Side-chain replacements in an antibody Fv against a zinc finger CHC2-type domain-containing protein

The target is a zinc finger CHC2-type domain-containing protein.

Target sequence: MIASNRLRHARFRRTTIDFAAVNRVALPHLEPLCRRWLPGGRRIGAEWVCGNLRGEAGQSCKVNLRTGRWADFAAGQGGGDPVSLAAAVAGIGQAEAARNLARMLDIKVGGGW

Starting Fv, numbered sequentially along each chain: VH: QVQLQESGPGLVKPSETLSLTCTVSGFSIKNYFWHWVRQAPGKGLEWLGVILLETKPTYNTPFTSRLTISVDTSKNQFSLKLSSVTAADTAVYYCAREDQLLFDHWGQGTLVTVSS VL: EIVLTQSPDFQSVTPKEKVTITCRASQSVGNYLHWYQQKPDQSPKLLIKHASELQSGIPSRFSGSGSGTDFTLTINSLEAEDAATYYCQQSHDDLWTFGQGTKLEIK

Predicted complex (target, then binder):
Amino acid sequence: MIASNRLRHARFRRTTIDFAAVNRVALPHLEPLCRRWLPGGRRIGAEWVCGNLRGEAGQSCKVNLRTGRWADFAAGQGGGDPVSLAAAVAGIGQAEAARNLARMLDIKVGGGW
Amino acid sequence: QVQLQESGPGLVKPSETLSLTCTVSGFSIKNYFWHWVRQAPGKGLEWLGVILLETKPTYNTPFTSRLTISVDTSKNQFSLKLSSVTAADTAVYYCAREDQLLFDHWGQGTLVTVSS
Amino acid sequence: EIVLTQSPDFQSVTPKEKVTITCRASQSVGNYLHWYQQKPDQSPKLLIKHASELQSGIPSRFSGSGSGTDFTLTINSLEAEDAATYYCQQSHDDLWTFGQGTKLEIK
Repeated sequence: MIASNRLRHARFRRTTIDFAAVNRVALPHLEPLCRRWLPGGRRIGAEWVCGNLRGEAGQSCKVNLRTGRWADFAAGQGGGDPVSLAAAVAGIGQAEAARNLARMLDIKVGGGW
Repeated sequence: QVQLQESGPGLVKPSETLSLTCTVSGFSIKNYFWHWVRQAPGKGLEWLGVILLETKPTYNTPFTSRLTISVDTSKNQFSLKLSSVTAADTAVYYCAREDQLLFDHWGQGTLVTVSS
Repeated sequence: EIVLTQSPDFQSVTPKEKVTITCRASQSVGNYLHWYQQKPDQSPKLLIKHASELQSGIPSRFSGSGSGTDFTLTINSLEAEDAATYYCQQSHDDLWTFGQGTKLEIK
């Protein structure tokens, strides 16, 4: 079971999502986010290395902490950014993951108010 | 070696604001979530809240109106302010580092007494 | 809020005995349940992570088990230095909670 400190179950709001902005702000925080999301992993160089997206120990899942690119090689999944990682880890859509990350990171999403 | 040290006034008057700082040495605060936990004399541990850098903190429900947690990355410190204190806020206050969704390092704790 | 209830609240024990402390969660926390030891006038110290993983540097007489709602901390062959208060803590939710604590004293 994945810990609820992950970003699933947040309510969606009807807004236009600036995915690029969310990913840009999330990227510097990716290491501590991986410590929460993938707790059986370890940092090795510029990568977070674990066994799978459930965060168990192992070597077949890697997240590049500088770029946000990631792959779970055993499961044949991958993505290019923190939002796609959050979505895959939480088992939710990327729009919901982006809104959850923006809320956690205190990012203004949608309109310019 | 990571070390955490709480500092601040040990005595605070009722209705005033309790203010503490945790100084982190041996490692950058940028790579972890940081927590405050307290313990009233003779009582158990009580989680207060958590922060990641300058993002929005999460606070325990009873404290959402009175508690502010903030970070000063230039000083490698994070801070707690608890407003409108009463004798019930007398406690040892700990800062703690989160790793793997648990507390792997704790400060030594500082007693804050709320008294007239 | 997830409430963690420990049992017993207090136990006076003889060295070399086996001690069992339980922690019951009001709803499932998976394996996101951790155990800490706190000696008088000291900070808490991590013993067991993720229900059953022994923290580096902790003696092997300590072990943890369980998942979901029912968890156990076991001390096989208690030592005098194990006199302390023990806490379970969950990190399954955004709001983290501790059990009320179990105080062990040496007879």

Every structure and binding outcome described here comes from computation rather than experiment.

The first variant changes heavy-chain tyrosine 32 to arginine. In the starting design, which serves as the parent, this CDR-H1 tyrosine lies against target Arg35 and forms a hydrogen bond with it. Relative to the parent, predicted affinity is lowered. The variant has no reliably modelled pose, but repulsion between the two arginines is a plausible cause. The parent is kept, as it is whenever a variant fails to improve on it.

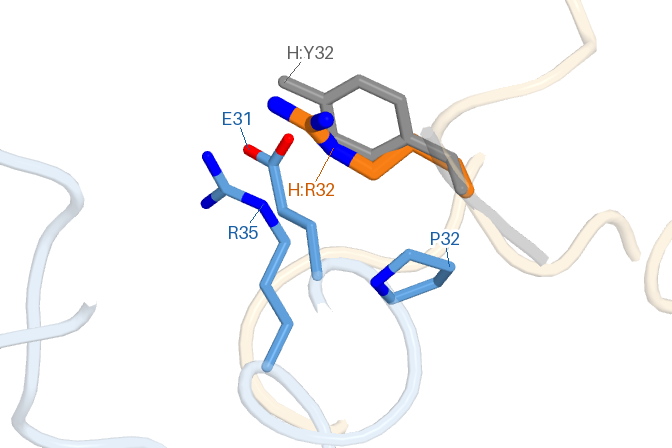
Heavy-chain tyrosine 32 to arginine, with the old side chain in gray, the new one in orange, and target Glu31, Pro32 and Arg35 in blue. In every panel, a dashed line is a polar contact in that particular model; the text goes by what most predictions agree on, which may be fewer bonds.

In CDR-H3, heavy-chain Asp99 forms a salt bridge with the same target Arg35. Think of changing aspartate 99 to arginine as a predicted downgrade to binding. The new contacts are uncertain, though the charge reversal probably turns an attraction into a repulsion.

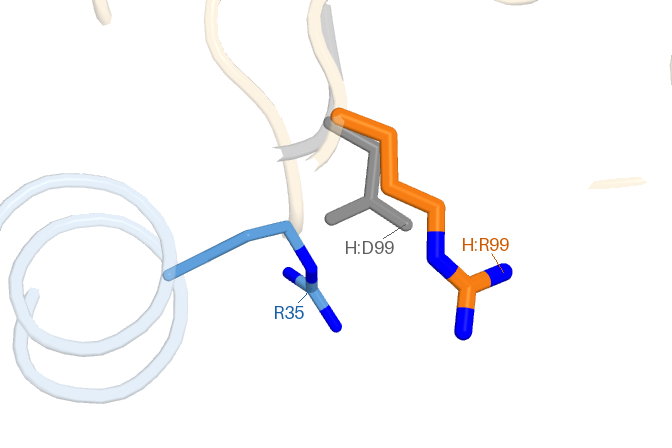
Heavy-chain aspartate 99 to arginine, beside target Arg35.

The next replacement is heavy-chain leucine 52 to valine, in CDR-H2, where the leucine rests on target His29 and Pro32. The variant is predicted to bind less tightly than the parent, and its position on the target is unresolved. Valine is one carbon shorter and may be unable to span the surface that leucine covers.

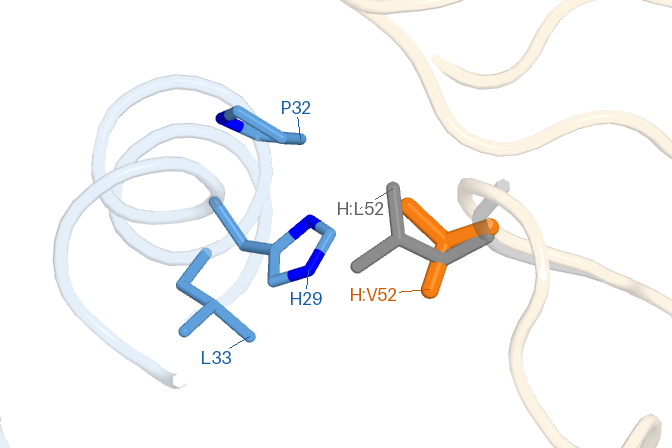
Heavy-chain leucine 52 to valine, overlaid on the parent's pose near target His29, Pro32 and Leu33.

Heavy-chain Phe33, in CDR-H1, lies across Pro32, Leu33 and Arg36 on a helix of the target. When phenylalanine 33 is changed to glutamine, computed affinity goes down. No dependable structure emerges. A flexible, polar amide is presumably a poor substitute for a broad ring over this largely nonpolar patch.

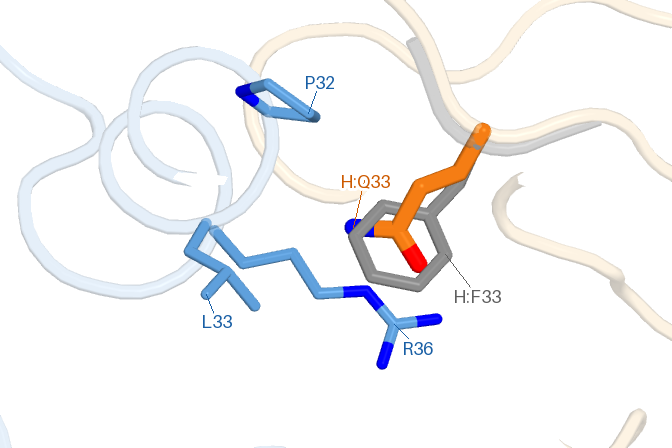
Heavy-chain phenylalanine 33 to glutamine, overlaid on the parent's pose near target Pro32, Leu33 and Arg36.

Changing heavy-chain leucine 52 to isoleucine alters the shape, but not the size, of the side chain that meets target His29 and Pro32. With the parent as reference, predicted affinity decreases. The model cannot place this variant with confidence. Isoleucine, like valine, branches next to the backbone, so the two results suggest that the site needs the shape of leucine as well as its hydrophobicity.

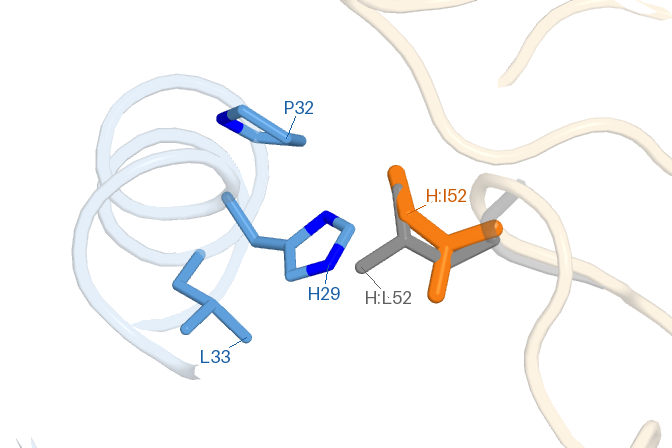
Heavy-chain leucine 52 to isoleucine, overlaid on the parent's pose near target His29, Pro32 and Leu33.

Heavy-chain Leu101, in CDR-H3, sits against target Arg36. If leucine 101 is changed to aspartate, binding is expected to weaken. An acid beside an arginine might seem attractive, but no well-defined pose results. The site may prefer a nonpolar surface, particularly as the loop already carries two acids, heavy-chain Glu98 and Asp99.

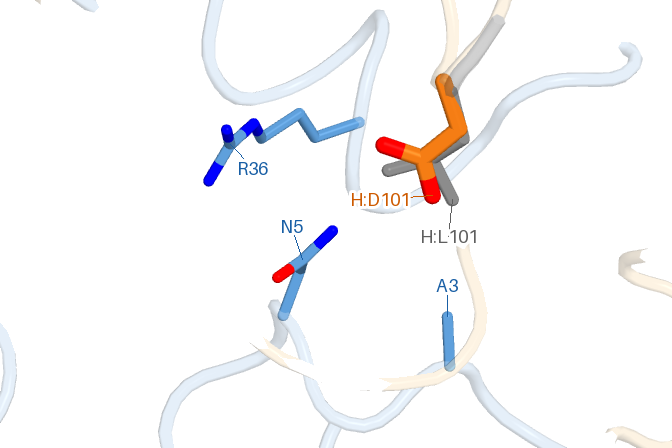
Heavy-chain leucine 101 to aspartate, overlaid on the parent's pose near target Ala3, Asn5 and Arg36.

Consider heavy-chain asparagine 31 to aspartate. This CDR-H1 asparagine touches target Glu31, and its backbone forms a hydrogen bond with target Arg35. Relative to the parent, predicted affinity is raised, and the variant becomes the new parent. Asp31 keeps both contacts, although it puts a negative charge near that of Glu31. The pose also shifts, and light-chain Lys49, in the framework, no longer lies close to the positively charged target Arg42. Relief of that repulsion may contribute, but the local contacts do not explain the gain.

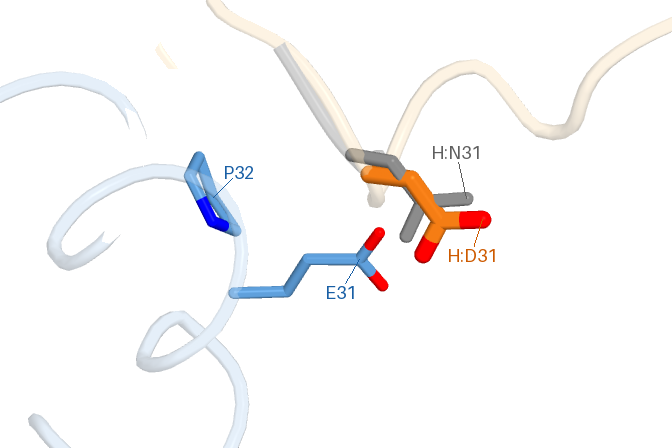
Heavy-chain asparagine 31 to aspartate, beside target Glu31 and Pro32.

Heavy-chain Glu98, in CDR-H3, both presses against target Arg36 and forms a salt bridge with it. Think of glutamate 98 to glutamine as a large downgrade to predicted binding. The bound arrangement becomes uncertain. Because glutamine has nearly the same size and shape as glutamate, the missing negative charge is the likeliest cause.

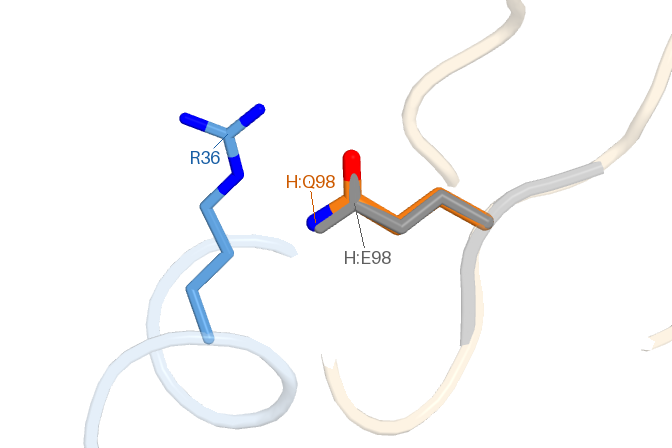
Heavy-chain glutamate 98 to glutamine, overlaid on the parent's pose near target Arg36.

Another variant changes heavy-chain leucine 53 to serine, at a CDR-H2 position that contacts target His29. It is predicted to bind more tightly than the parent, so Ser53 is carried forward with Asp31. The serine only grazes His29, and no new contact accounts for the improvement. A small polar residue may simply be easier to accommodate here than a bulky hydrophobic one.

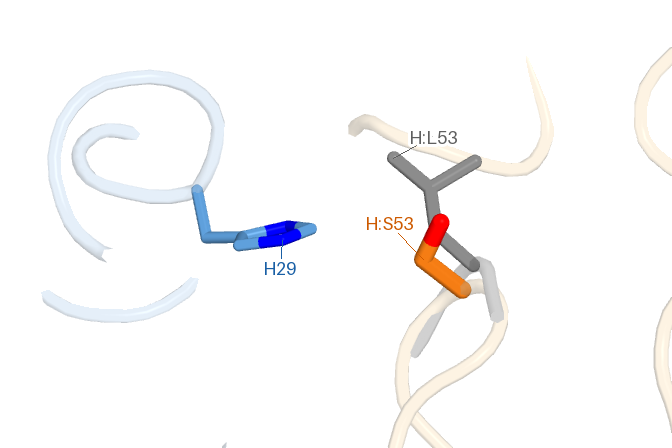
Heavy-chain leucine 53 to serine, beside target His29.

Light-chain His92, in CDR-L3, makes backbone hydrogen bonds to target Ser4 and Asn5 in the starting design, but has no persistent target contact in the present parent. When histidine 92 is changed to asparagine, computed affinity holds about steady. Asparagine likewise finds no lasting partner, which probably explains the indifference. The parent retains histidine.

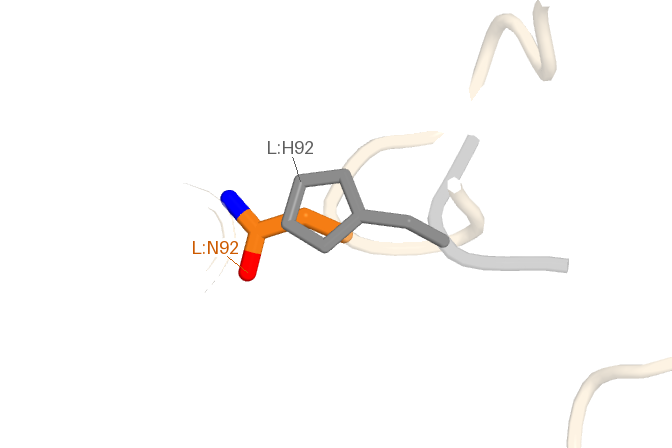
Light-chain histidine 92 to asparagine, with no target residue near enough to be drawn.

Changing heavy-chain phenylalanine 33 to isoleucine puts an aliphatic side chain where the ring covers target Pro32, Leu33 and Arg36. Compared with the parent, predicted affinity decreases. Ile33 reaches Pro32 and Arg36 but loses Leu33, which heavy-chain Leu52 now touches instead. Together with the glutamine result, this suggests that the patch favors the breadth of an aromatic ring.

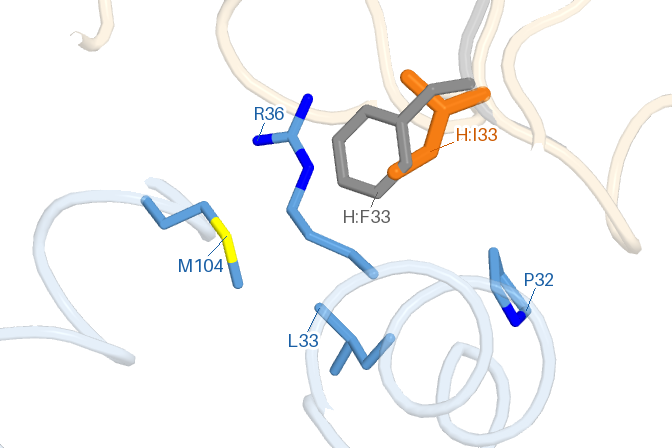
Heavy-chain phenylalanine 33 to isoleucine, among target Pro32, Leu33, Arg36 and Met104.

Heavy-chain Leu101 still leans on target Arg36 in this parent. If leucine 101 is changed to proline, binding is expected to improve, and Pro101 joins Asp31 and Ser53 in the parent's heavy chain. Proline preserves the contact with Arg36, while neighboring heavy-chain Gln100 loses both its packing against target Pro39 and its hydrogen bond to that residue's backbone. The compact ring may hold CDR-H3 in a favorable conformation that is worth more than those contacts.

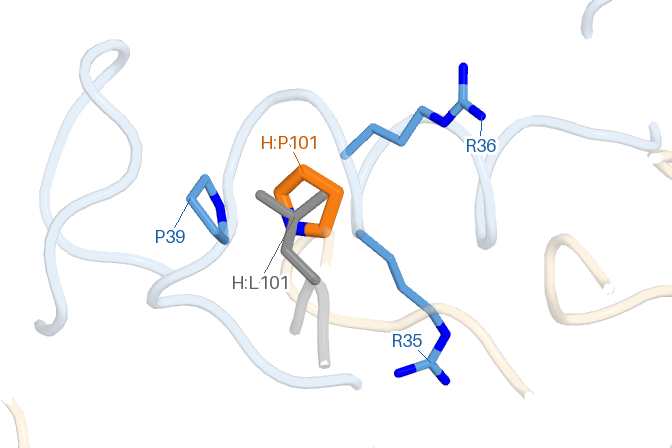
Heavy-chain leucine 101 to proline, near target Arg35, Arg36 and Pro39.

Now consider heavy-chain proline 101 to aspartate, which exchanges the ring lying against target Arg36 for a carboxylate. Relative to the parent, predicted affinity is greatly lowered, and the model settles on no clear pose. Aspartate has now fared worse than both leucine and proline. Here it probably sacrifices the nonpolar contact and the backbone restraint together.

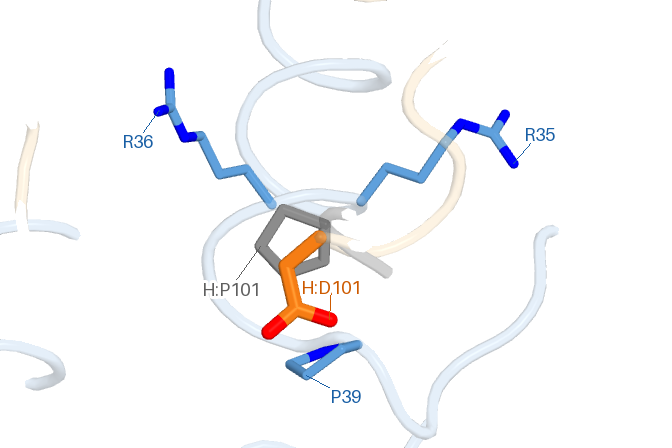
Heavy-chain proline 101 to aspartate, near target Arg35, Arg36 and Pro39.

Changing heavy-chain leucine 52 to phenylalanine brings an aromatic ring to the contact with target His29 and Pro32. This variant is predicted to bind far less tightly than the parent. Its contacts cannot be assigned reliably, but the ring may be too large for the space. Smaller, differently branched and larger side chains all fall short of leucine, which points to a close steric fit.

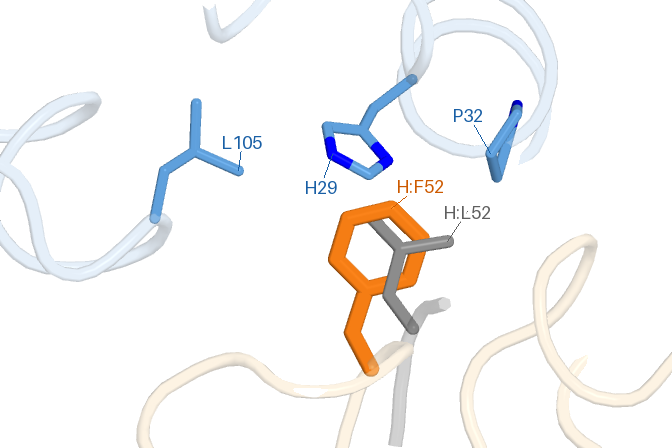
Heavy-chain leucine 52 to phenylalanine, near target His29, Pro32 and Leu105.

Heavy-chain Tyr32 offers target Arg35 both a ring to lie against and a hydrogen bond. When tyrosine 32 is changed to leucine, the result is a predicted downgrade to binding. Leucine still touches Arg35 but makes no hydrogen bond. The pose shifts, and heavy-chain Asp31 loses its backbone hydrogen bond to Arg35, although its charge also moves away from target Glu31. The flat ring may therefore help to align CDR-H1 with the arginine.

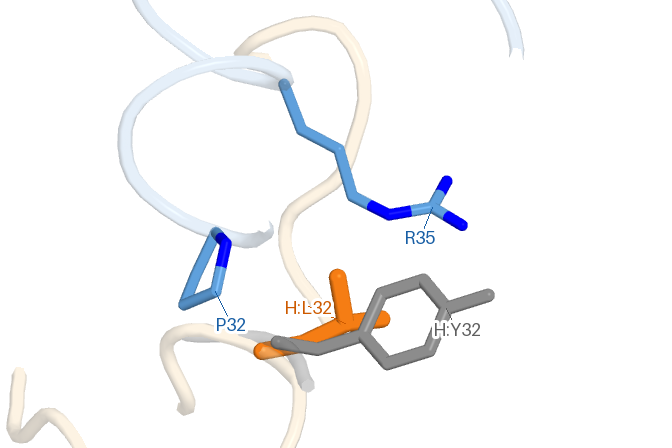
Heavy-chain tyrosine 32 to leucine, beside target Pro32 and Arg35.

The next replacement, heavy-chain glutamate 98 to tryptophan, puts a large aromatic group in place of the acid that lies against target Arg36 and pairs with its charge. Computed affinity goes down sharply, and no trustworthy pose is obtained. Bulk may add to the cost, but the feature shared with the glutamine variant is the inability to form the salt bridge.

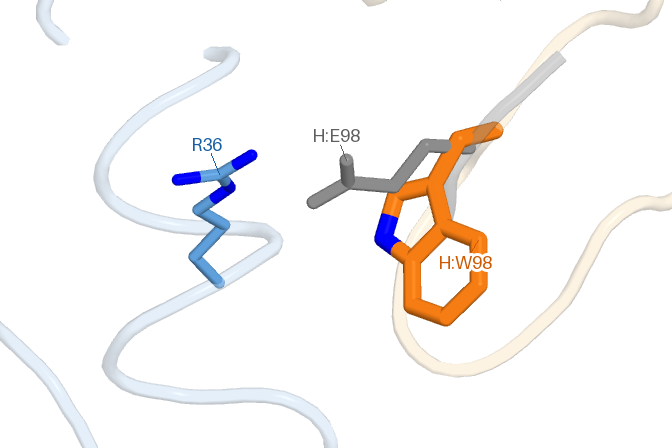
Heavy-chain glutamate 98 to tryptophan, overlaid on the parent's pose near target Arg36.

Changing heavy-chain tyrosine 32 to phenylalanine removes the hydroxyl from a residue that both contacts and hydrogen-bonds to target Arg35. With the parent as reference, predicted affinity is roughly maintained, and tyrosine stays. Phe32 lies against Arg35 without the hydrogen bond. Set beside the arginine and leucine variants, this implies that the ring matters more than the hydroxyl, perhaps through a cation–π interaction.

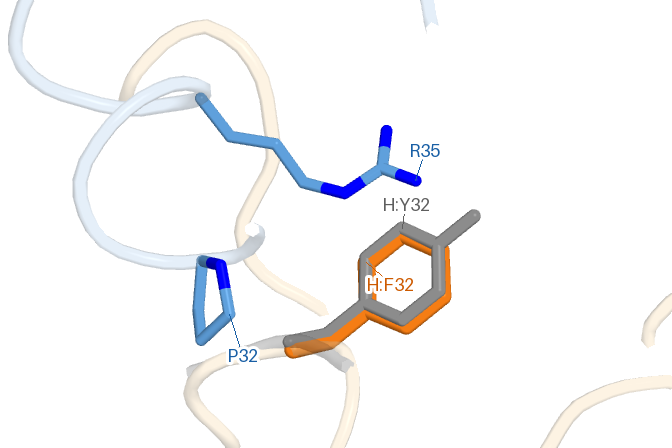
Heavy-chain tyrosine 32 to phenylalanine, beside target Pro32 and Arg35.

Heavy-chain Pro101 meets the target at Arg36. If proline 101 is changed to phenylalanine, binding is expected to weaken greatly, so proline is retained. Phe101 still touches Arg36, and heavy-chain Gln100 regains its packing against target Pro39, so the contacts alone do not explain the loss. Greater bulk or a less constrained loop could be responsible.

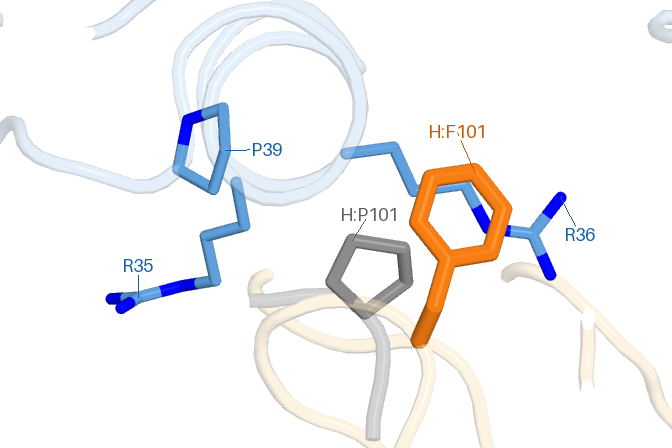
Heavy-chain proline 101 to phenylalanine, near target Arg35, Arg36 and Pro39.

The best design in the series carries three heavy-chain replacements: asparagine 31 to aspartate, leucine 53 to serine and leucine 101 to proline. It ranks far above the starting design in predicted binding, and its interface is modelled with moderate confidence.

Final Fv: VH: QVQLQESGPGLVKPSETLSLTCTVSGFSIKDYFWHWVRQAPGKGLEWLGVILSETKPTYNTPFTSRLTISVDTSKNQFSLKLSSVTAADTAVYYCAREDQPLFDHWGQGTLVTVSS VL: EIVLTQSPDFQSVTPKEKVTITCRASQSVGNYLHWYQQKPDQSPKLLIKHASELQSGIPSRFSGSGSGTDFTLTINSLEAEDAATYYCQQSHDDLWTFGQGTKLEIK

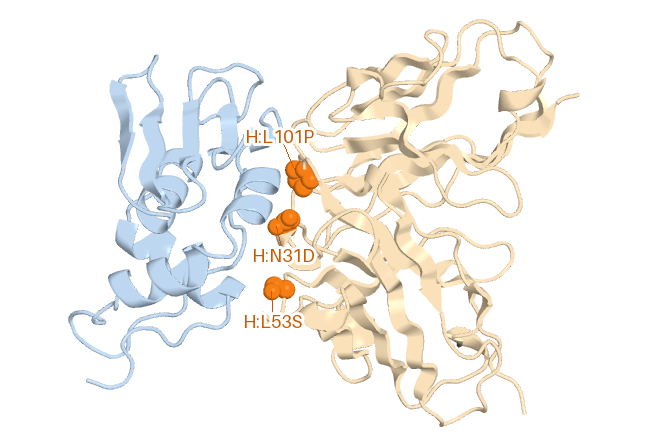
The whole final complex, with the target in pale blue, the Fv in pale orange and the side chains that differ from the start as orange spheres.

The predictions favor a binder whose heavy chain grips the helical stretch from target Glu31 to Arg36. Each of the two target arginines takes an acid and an aromatic ring: heavy-chain Asp99 and Tyr32 for Arg35, and heavy-chain Glu98 and Phe33 for Arg36. Phenylalanine serves about as well as tyrosine at position 32. Phe33 also covers target Pro32 and Leu33, while heavy-chain position 52 prefers leucine against target His29 and Pro32.

Around this core, the favored heavy-chain residues are a compact, rigid proline at 101, a small serine at 53 and, for less clear reasons, aspartate at 31. Heavy-chain Thr55 reaches target His29 and Leu105, heavy-chain Lys56 touches target Asp106, and the backbone of light-chain Asp94 hydrogen-bonds to target Ser4, but no variant tests these contacts. In the heavy chain, the predictions argue against placing arginine beside target Arg35, removing the charge at 98, giving up the rings at 32 and 33, reshaping Leu52, or putting an acid or a bulky aromatic residue at 101.